# Fitting a minibinder to the N-acetyltransferase domain of AAC/APH

The surface covered by the binder was a patchwork of helices, strands and loops, rich in aromatic and acidic side chains. It belonged to the N-acetyltransferase domain of bifunctional AAC/APH, an aminoglycoside resistance enzyme from Staphylococcus warneri.

Target sequence: ICIRTLIDDDFPLMLKWLTDERVLEFYGGRDKKYTLESLKKHYTEPWEDEVFRVIIEYNNVPIGYGQIYKMYDELYTDYHYPKTDEIVYGMDQFIGEPNYWSKGIGTRYIKLIFEFLKKERNANAVILDPHKNNPRAIRAYQKSGFRIIEDLPEHELHEGKKEDCYLMEYRYD

Starting binder, 66 residues: MSEVEEFLEEFKKLLKNGASEEEVKKLAGEFHIFMRKNFGNNYSPEEERQLDEIYDLVKILLERFQ

The two are predicted to dock like this:
């Protein structure tokens, strides 16, 4: 598995992934109307703090996307996650090629990110908020060392319904 | 007024009034939460133009503190 920075030439592939209904069922929603221009705008927008936007490659084939961002005040509030002096990062990712699902690739990616954040940012924790209706992702996160720490009822609108999420946390110590 | 238009007006106020770094980061964070939940919705052409303007304003405002 190789992890590299997202570049402009990746956006046609991002569009392929984010118009595939198999992907959209679990990431974004099948009601979403993405265009090449809207994806470029969104995934290159400036951030008020640190963000890493990456492409996940398997055997030199790009198969997925990940973003890793330093936690910010509004997200601490949205997640009901207590803000302390600790260094906390959030994660959001998908494998856009369904033939690569259920092969342990997501878990391997997450563990590489855990190592990077510890080594290069001295992170104390990593958090994410999967939908409860995505048990495959939840199991992969649990295998990676995440634990469910909070219920987030009706947290996100997905395909016209307010969906429940879990808040999940990985702690280095 | 739609949520997109409200954000646009708030970002315009920050630009006009010479907002602090804290004020800019707060509104940008609120906008990021909004977009996490709403990106890809079927917006009207006017709302799409307003979103484009917001992205440009966020860039301008954040660059002041680089």
């Amino acid at each position: 598995i190789c992890i590299r920075t997202l570049i402009d030439d990746d956006f046609p592939l991002m569009l392929k992934w984010l118009t595939d209904e198999r992907v959209l069922e679990f990431y974004g929603g099948r009601d979403k109307k993405y265009t090449l221009e809207s994806l470029k705008k969104h995934y290159t927008e400036p951030w008020e703090d640190e963000v890493f936007r990456v492409i996940i490659e398997y055997n030199n084939v790009p198969i997925g996307y990940g973003q890793i961002y330093k936690m910010y005040d509004e997200l601490y509030t949205d997640y009901h996650y207590p803000k302390t002096d600790e260094i906390v990062y959030g994660m959001d990712q998908f494998i856009g090629e369904p033939n690569y699902w259920s092969k342990g690739i997501g878990t391997r990616y997450i563990k590489l990110i855990f190592e990077f954040l510890k080594k290069e940012r001295n992170a104390n924790a990593v958090i994410l908020d999967p939908h409860k209706n995505n048990p495959r992702a939840i199991r992969a996160y649990q295998k990676s060392g995440f634990r469910i720490i909070e219920d987030l009822p009706e947290h996100e609108l997905h395909e016209g319904k307010k969906e429940d999420c879990y808040l999940m946390e990985y702690r280095y110590d | 007024m739609s949520e997109v238009e409200e954000f646009l007006e708030e970002f315009k106020k920050l630009l006009k009034n010479g907002a602090s770094e804290e004020e800019v980061k707060k509104l940008a964070g609120e906008f990021h939460i909004f977009m996490r939940k709403n990106f890809g919705n079927n917006y009207s052409p006017e709302e799409e133009r307003q979103l484009d303007e917001i992205y440009d304003l966020v860039k301008i405002l954040l660059e002041r503190f680089q």

All structures and binding effects were computed, and none was measured. Each variant was made from the parent sequence, meaning the best design up to that point. Mutations always refer to the binder.

## Gly29His + His32Ala + Val58Ile

In helix 2, binder His32 lay against target Trp47, while Gly29 and, in helix 3, Val58 only grazed the target. The variant's predicted affinity was far lower. No reliable binding pose emerged, so contacts could not explain the loss.

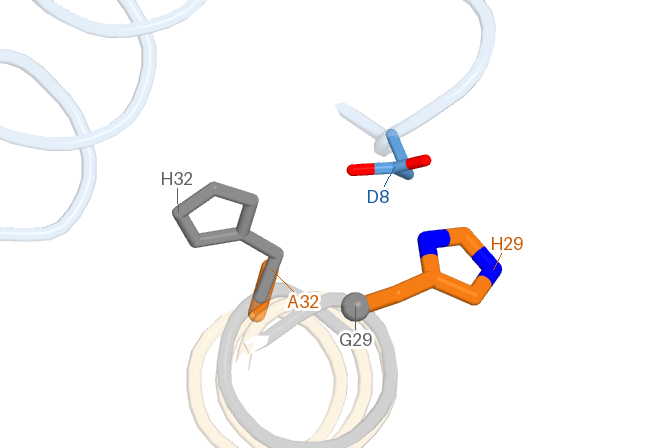
His32Ala and Gly29His near target Asp8, with the old binder overlaid on the new pose (old side chains gray, new orange, target blue). The close-ups each come from a single predicted structure, whose polar contacts are dashed; some don't hold up in repeat predictions, and the text doesn't count them.

## Lys37Arg

Binder Lys37, in helix 2, formed a salt bridge with target Asp78. Predicted binding was essentially flat, and the parent sequence stayed. Arginine kept the bridge, suggesting that either cation served.

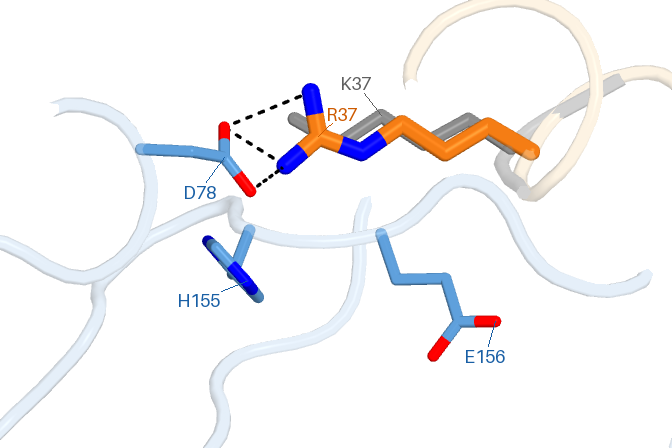
Lys37Arg with target Asp78, His155 and Glu156.

## His32Arg + Ile33Val + Lys37Arg

Binder Ile33 rested on target Tyr72, Glu74, Leu75 and Asp78, while positions 32 and 37 met target Trp47 and Asp78. In silico, affinity improved greatly, and all three mutations were carried forward.

Arg32 spanned target Trp47 and Tyr72, Val33 kept isoleucine's partners, and Arg37 added hydrogen bonds to target His155. Binder Arg36 gained a salt bridge to target Asp92. Since Lys37Arg alone had been neutral, the gain probably required at least one of the other mutations.

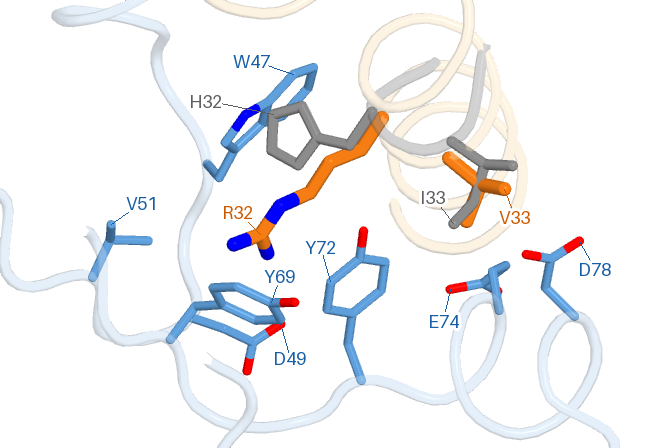
Ile33Val and His32Arg with target Trp47, Tyr72, Glu74 and Asp78.

## Arg32Tyr + Tyr55His

Binder Arg32 touched target Trp47 and Tyr72; Tyr55, in helix 3, covered target Lys41, Glu45 and Trp47. The pair made a far poorer predicted binder. Its placement was uncertain, leaving the cause open.

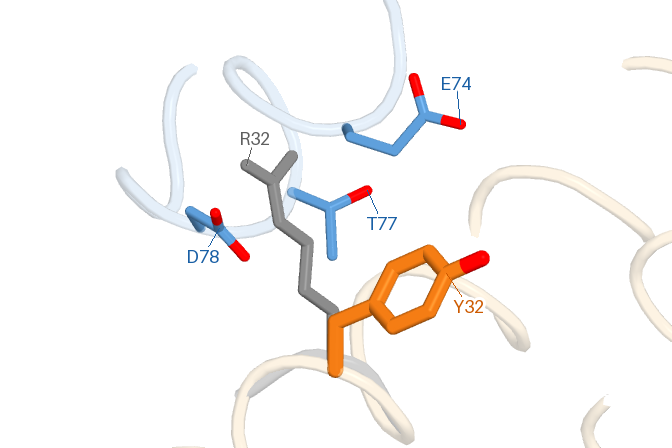
Arg32Tyr near target Glu74, Thr77 and Asp78, with the old binder overlaid on the new pose.

## Arg32Tyr + Gln66Arg

Arg32 was replaced together with the binder's terminal Gln66, which hydrogen-bonded to target Glu48. The variant was expected to bind far more weakly and had no dependable pose. Suspicion fell on the recurring tyrosine, although it had not been isolated.

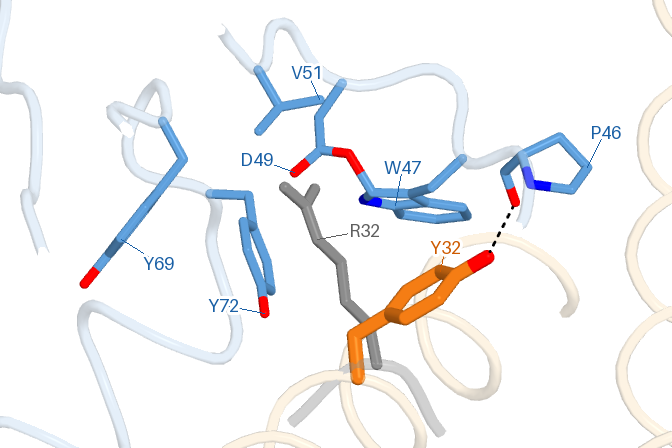
Arg32Tyr with target Trp47, Asp49 and Tyr72.

## Ala28Trp + Val33His + Gly40Gln

Binder Ala28 brushed target Trp47, Val33 sat on the patch around target Leu75, and loop residue Gly40 shared a backbone hydrogen bond with target Lys33. Computed affinity was far lower, with no convincing pose. Three larger side chains may have crowded the interface.

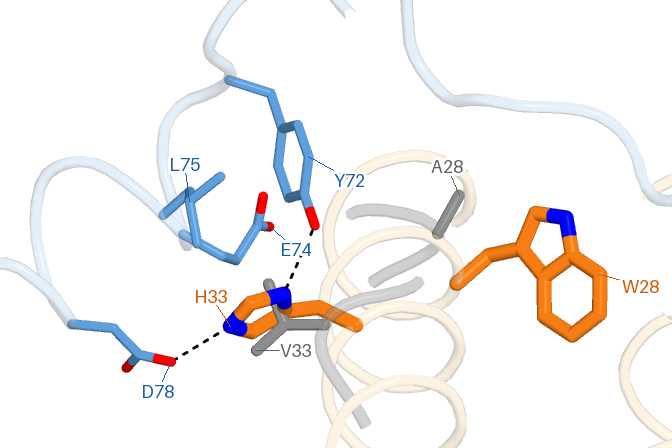
Val33His and Ala28Trp with target Tyr72, Glu74, Leu75 and Asp78.

## Phe31Asp + Arg37Ser

Binder Phe31 leaned on target Trp47, and Arg37 engaged target Asp78 and His155. Predicted binding was sharply down, and the binder could not be placed reliably. Losing a ring and a cation while adding a carboxylate plausibly suited this aromatic, acidic surface badly.

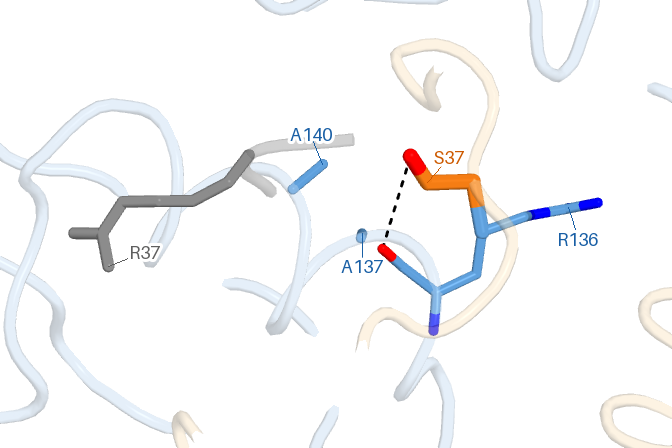
Arg37Ser near target Arg136, Ala137 and Ala140, with the old binder overlaid on the new pose.

## Arg32Tyr + Tyr55Glu

Binder Arg32 and Tyr55 both contacted target Trp47. In silico, affinity declined steeply. As in the earlier Tyr32 variants, no trustworthy pose appeared, hinting that a rigid ring fitted poorly there, though losing Tyr55 could also have mattered.

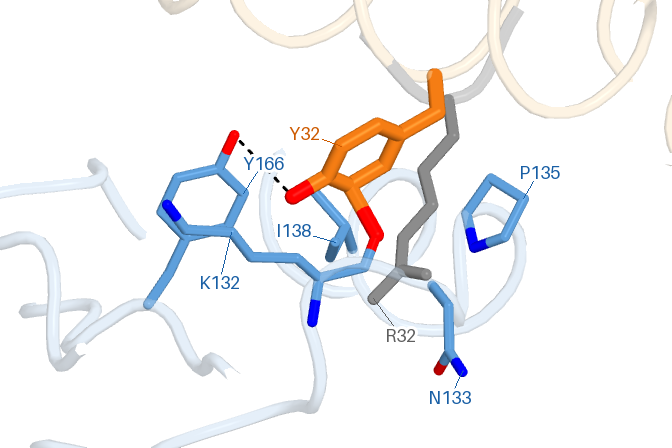
Arg32Tyr near target Lys132, Pro135 and Tyr166, with the old binder overlaid on the new pose.

## Arg32Ile + Met35Gly + Tyr55Trp

The same two neighbours of target Trp47 changed along with binder Met35, which skimmed target His42. The result was a far poorer predicted binder. Ile32 exchanged target Tyr72 for Glu48, and Trp55 hydrogen-bonded to target Glu45 but left Lys41 and Trp47. Glycine may also have destabilized helix 2.

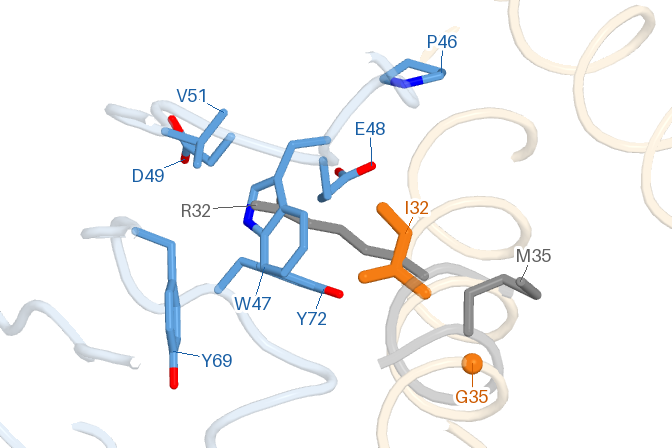
Arg32Ile and Met35Gly with target Trp47, Glu48 and Tyr72.

## Arg36Trp + Arg37Asn

Binder Arg36, in helix 2, hydrogen-bonded to target Tyr69 and Tyr79 and paired with Asp92 and Asp129; Arg37 paired with target Asp78. The variant was modelled to bind far more weakly. Trp36 lay on target Trp47 and Tyr69, and Asn37 made hydrogen bonds, but these apparently could not replace the salt bridges.

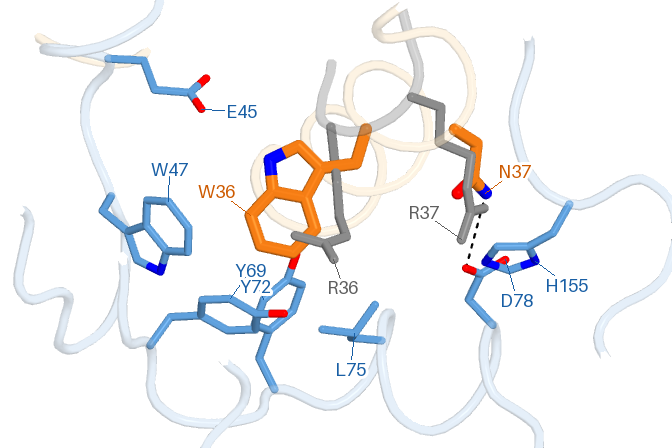
Arg36Trp and Arg37Asn with target Trp47, Tyr69, Asp78 and His155.

## Arg32Ile

Binder Arg32, lying across target Trp47 and Tyr72, changed alone. Predicted affinity was lower. Ile32 touched target Trp47 and Glu48, and both it and binder Val33 lost target Tyr72. A short, branched side chain probably could not span both rings.

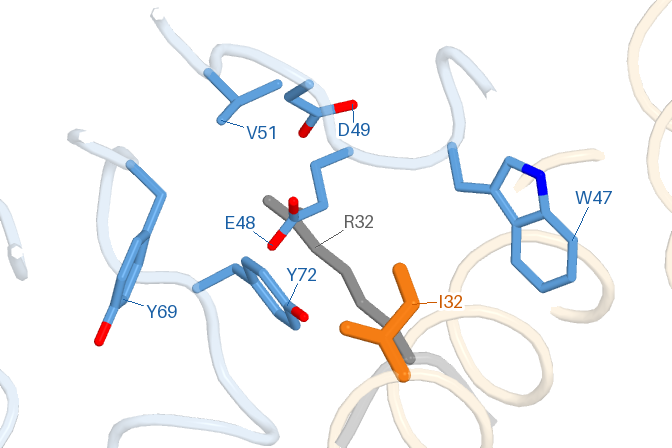
Arg32Ile with target Trp47, Glu48 and Tyr72.

## Arg36Asn + Arg37Gln + Gln66His

The two binder arginines held target Asp78, Asp92 and Asp129, while Gln66 bonded to target Glu48. Computed binding was far down. Asn36, Gln37 and His66 hydrogen-bonded to target Tyr72, Asp78 and Glu48, respectively. Neutral amides seemed poor substitutes for charge among the aspartates.

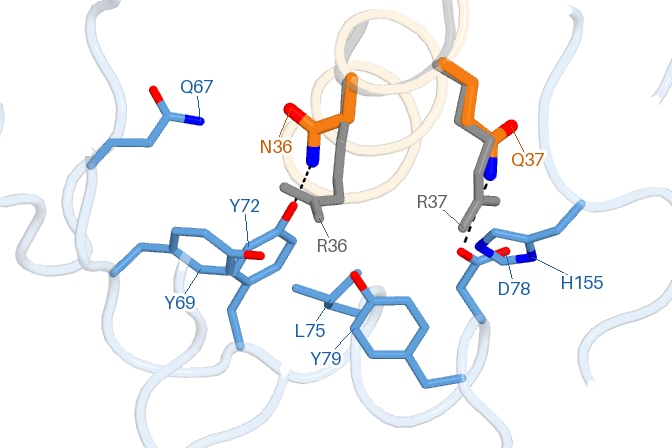
Arg36Asn and Arg37Gln with target Tyr69, Tyr72, Asp78 and Tyr79.

## Arg32Met

The binder's link to target Trp47 and Tyr72, Arg32, again changed alone. In silico, affinity improved, and Met32 entered the parent sequence. Methionine retained both rings, and binder Arg37 gained a backbone hydrogen bond to target Leu157. Position 32 apparently needed length and flexibility more than charge.

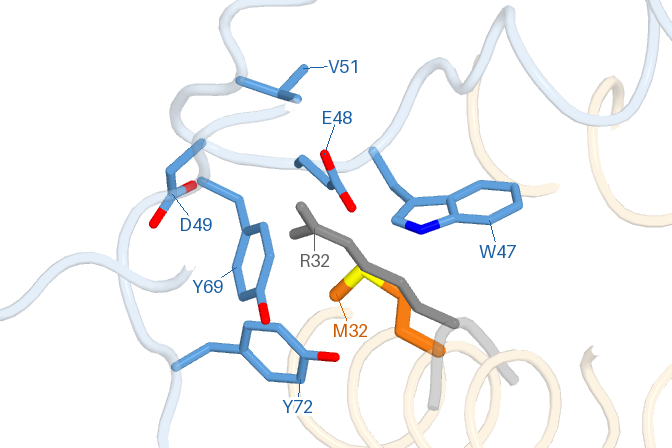
Arg32Met with target Trp47, Tyr69 and Tyr72.

## Met32Lys + Asn42Gly

Binder Met32 covered the two rings, and loop residue Asn42 hydrogen-bonded to the backbone of target Asp31 and Lys33. The mutations made a poorer predicted binder. Lys32 kept both rings and added a salt bridge to target Asp49, whereas Gly42 held only target Asp31. The looser loop may have outweighed the new bridge.

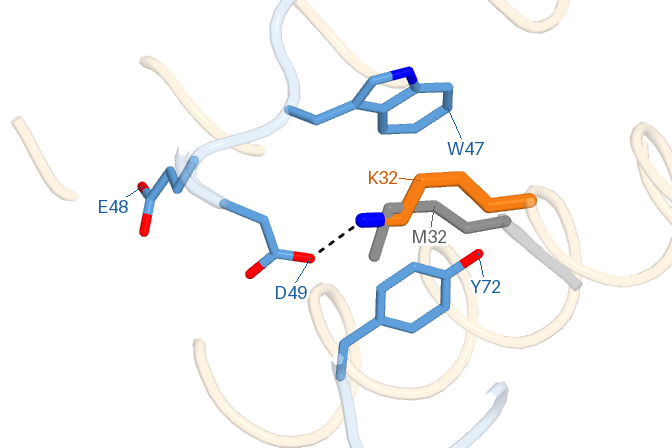
Met32Lys with target Trp47, Asp49 and Tyr72.

## Met32Arg + Asn41Ala

Binder Met32 lay on target Trp47 and Tyr72; loop residue Asn41 touched target Leu157 and bonded through its backbone to target Lys32. The variant was predicted to bind more strongly, and both mutations were kept.

Arg32 added a salt bridge to target Asp49, and Ala41 preserved the backbone bond. Only Ala41 distinguished this design from the earlier Arg32 parent sequence, so the advance over that design traced to alanine, perhaps through a better-seated loop.

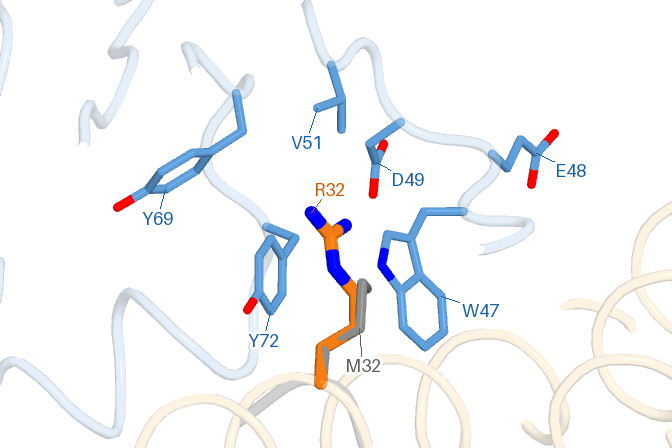
Met32Arg with target Trp47, Asp49 and Tyr72.

## Arg37His

Binder Arg37 made a salt bridge to target Asp78 and a backbone bond to target Leu157. Predicted affinity was similar, and arginine stayed. Histidine kept the backbone bond and hydrogen-bonded to the aspartate, suggesting that a full charge was dispensable here.

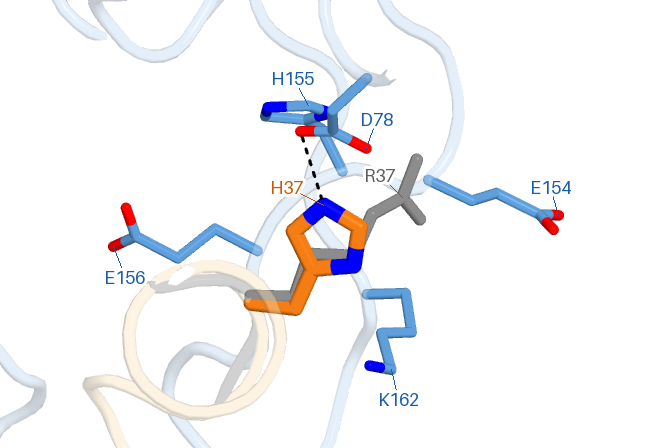
Arg37His with target Asp78, His155 and Glu156.

## Arg37Asn + Gly40Asn

Binder Arg37 and Gly40 both bonded to the backbone of target Leu157, and the arginine also held target Asp78. Modelled binding was sharply down. Both asparagines formed hydrogen bonds, but binder Phe39 lost target Tyr27 and Gly28, and Arg32 lost its bridge to target Asp49. A side chain at position 40 may have displaced the loop.

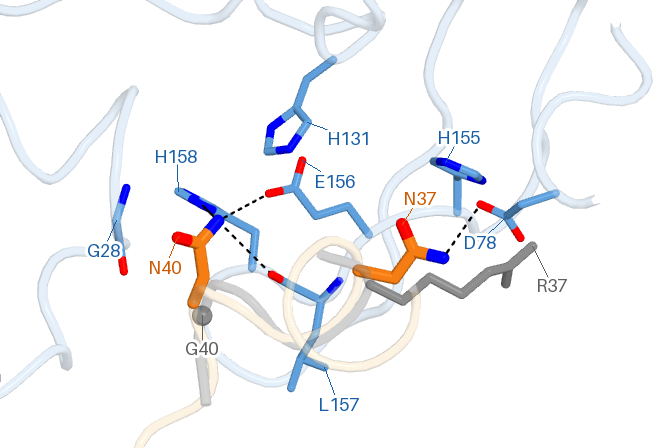
Gly40Asn and Arg37Asn with target Gly28, Asp78, His155 and Leu157.

## Leu15Tyr + Glu21Tyr + Leu51Ile

Binder Glu21, in helix 2, sat near the like charge of target Glu48; Leu15 and Leu51, in helices 1 and 3, made no lasting target contact. In silico, affinity improved, and all three mutations were retained.

Tyr21 lay against target Glu48 and hydrogen-bonded to it, Tyr15 stayed off the interface, and Ile51 grazed target His42. Relief of repulsion was the likeliest explanation, though it was not tested alone.

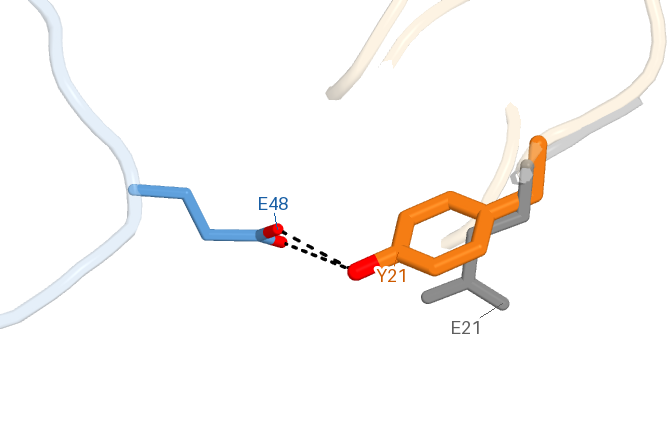
Glu21Tyr with target Glu48.

## Gly29Tyr + Arg36Ile

Binder Gly29 lightly met target Tyr72 and Glu74, while Arg36 engaged target Tyr69, Leu75, Tyr79, Asp92 and Asp129. The pair made a far poorer predicted binder. Tyr29 found new contacts around target Trp47 and Asp49, but Ile36 scarcely reached the target. Loss of the arginine's polar network probably dominated.

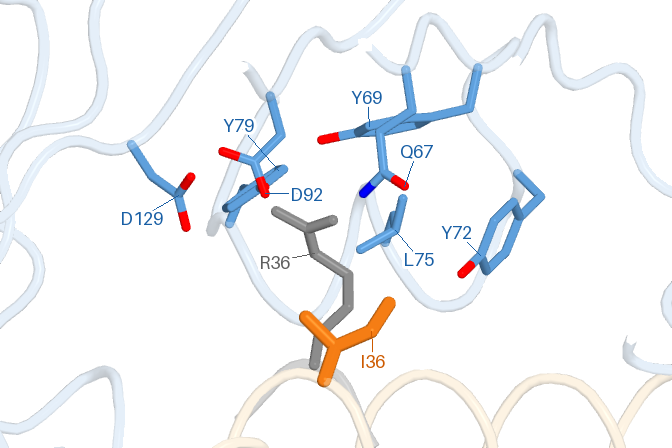
Arg36Ile with target Tyr69, Tyr79, Asp92 and Asp129.

## The final design

The best design carried Leu15Tyr + Glu21Tyr + His32Arg + Ile33Val + Lys37Arg + Asn41Ala + Leu51Ile. It was predicted to bind far better than the starting binder, with a confidently modelled interface.

Final sequence: MSEVEEFLEEFKKLYKNGASYEEVKKLAGEFRVFMRRNFGANYSPEEERQIDEIYDLVKILLERFQ

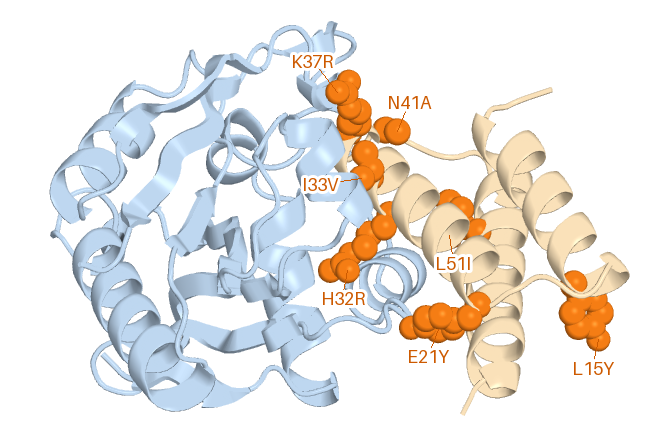
The final complex, with the target pale blue, the binder pale orange and side chains differing from the start as orange spheres.

## What the target wanted from a binder

The predictions favored an interface centred on binder helix 2. Arg36 joined target Asp92, Asp129, Tyr69 and Tyr79, and every variant replacing it fared far worse, although none changed it alone. Position 32 favored a long, flexible methionine or arginine across target Trp47 and Tyr72. Valine fitted at 33, and position 37 accepted lysine, arginine or histidine opposite target Asp78.

Around this centre, the favored binder offered Tyr21 and Lys25 to target Glu48, kept Phe39, Gly40, Ala41 and Asn42 in its loop, and laid Tyr55 across target Lys41, Glu45, Pro46 and Trp47.

The predictions argued against isoleucine at binder position 32. Less directly, through combined mutations, they disfavored tyrosine there, larger residues at 40, glycine at 42, replacement of Tyr55, and carboxylates facing the target's acidic loop. New contacts did not reliably compensate for losing established ones.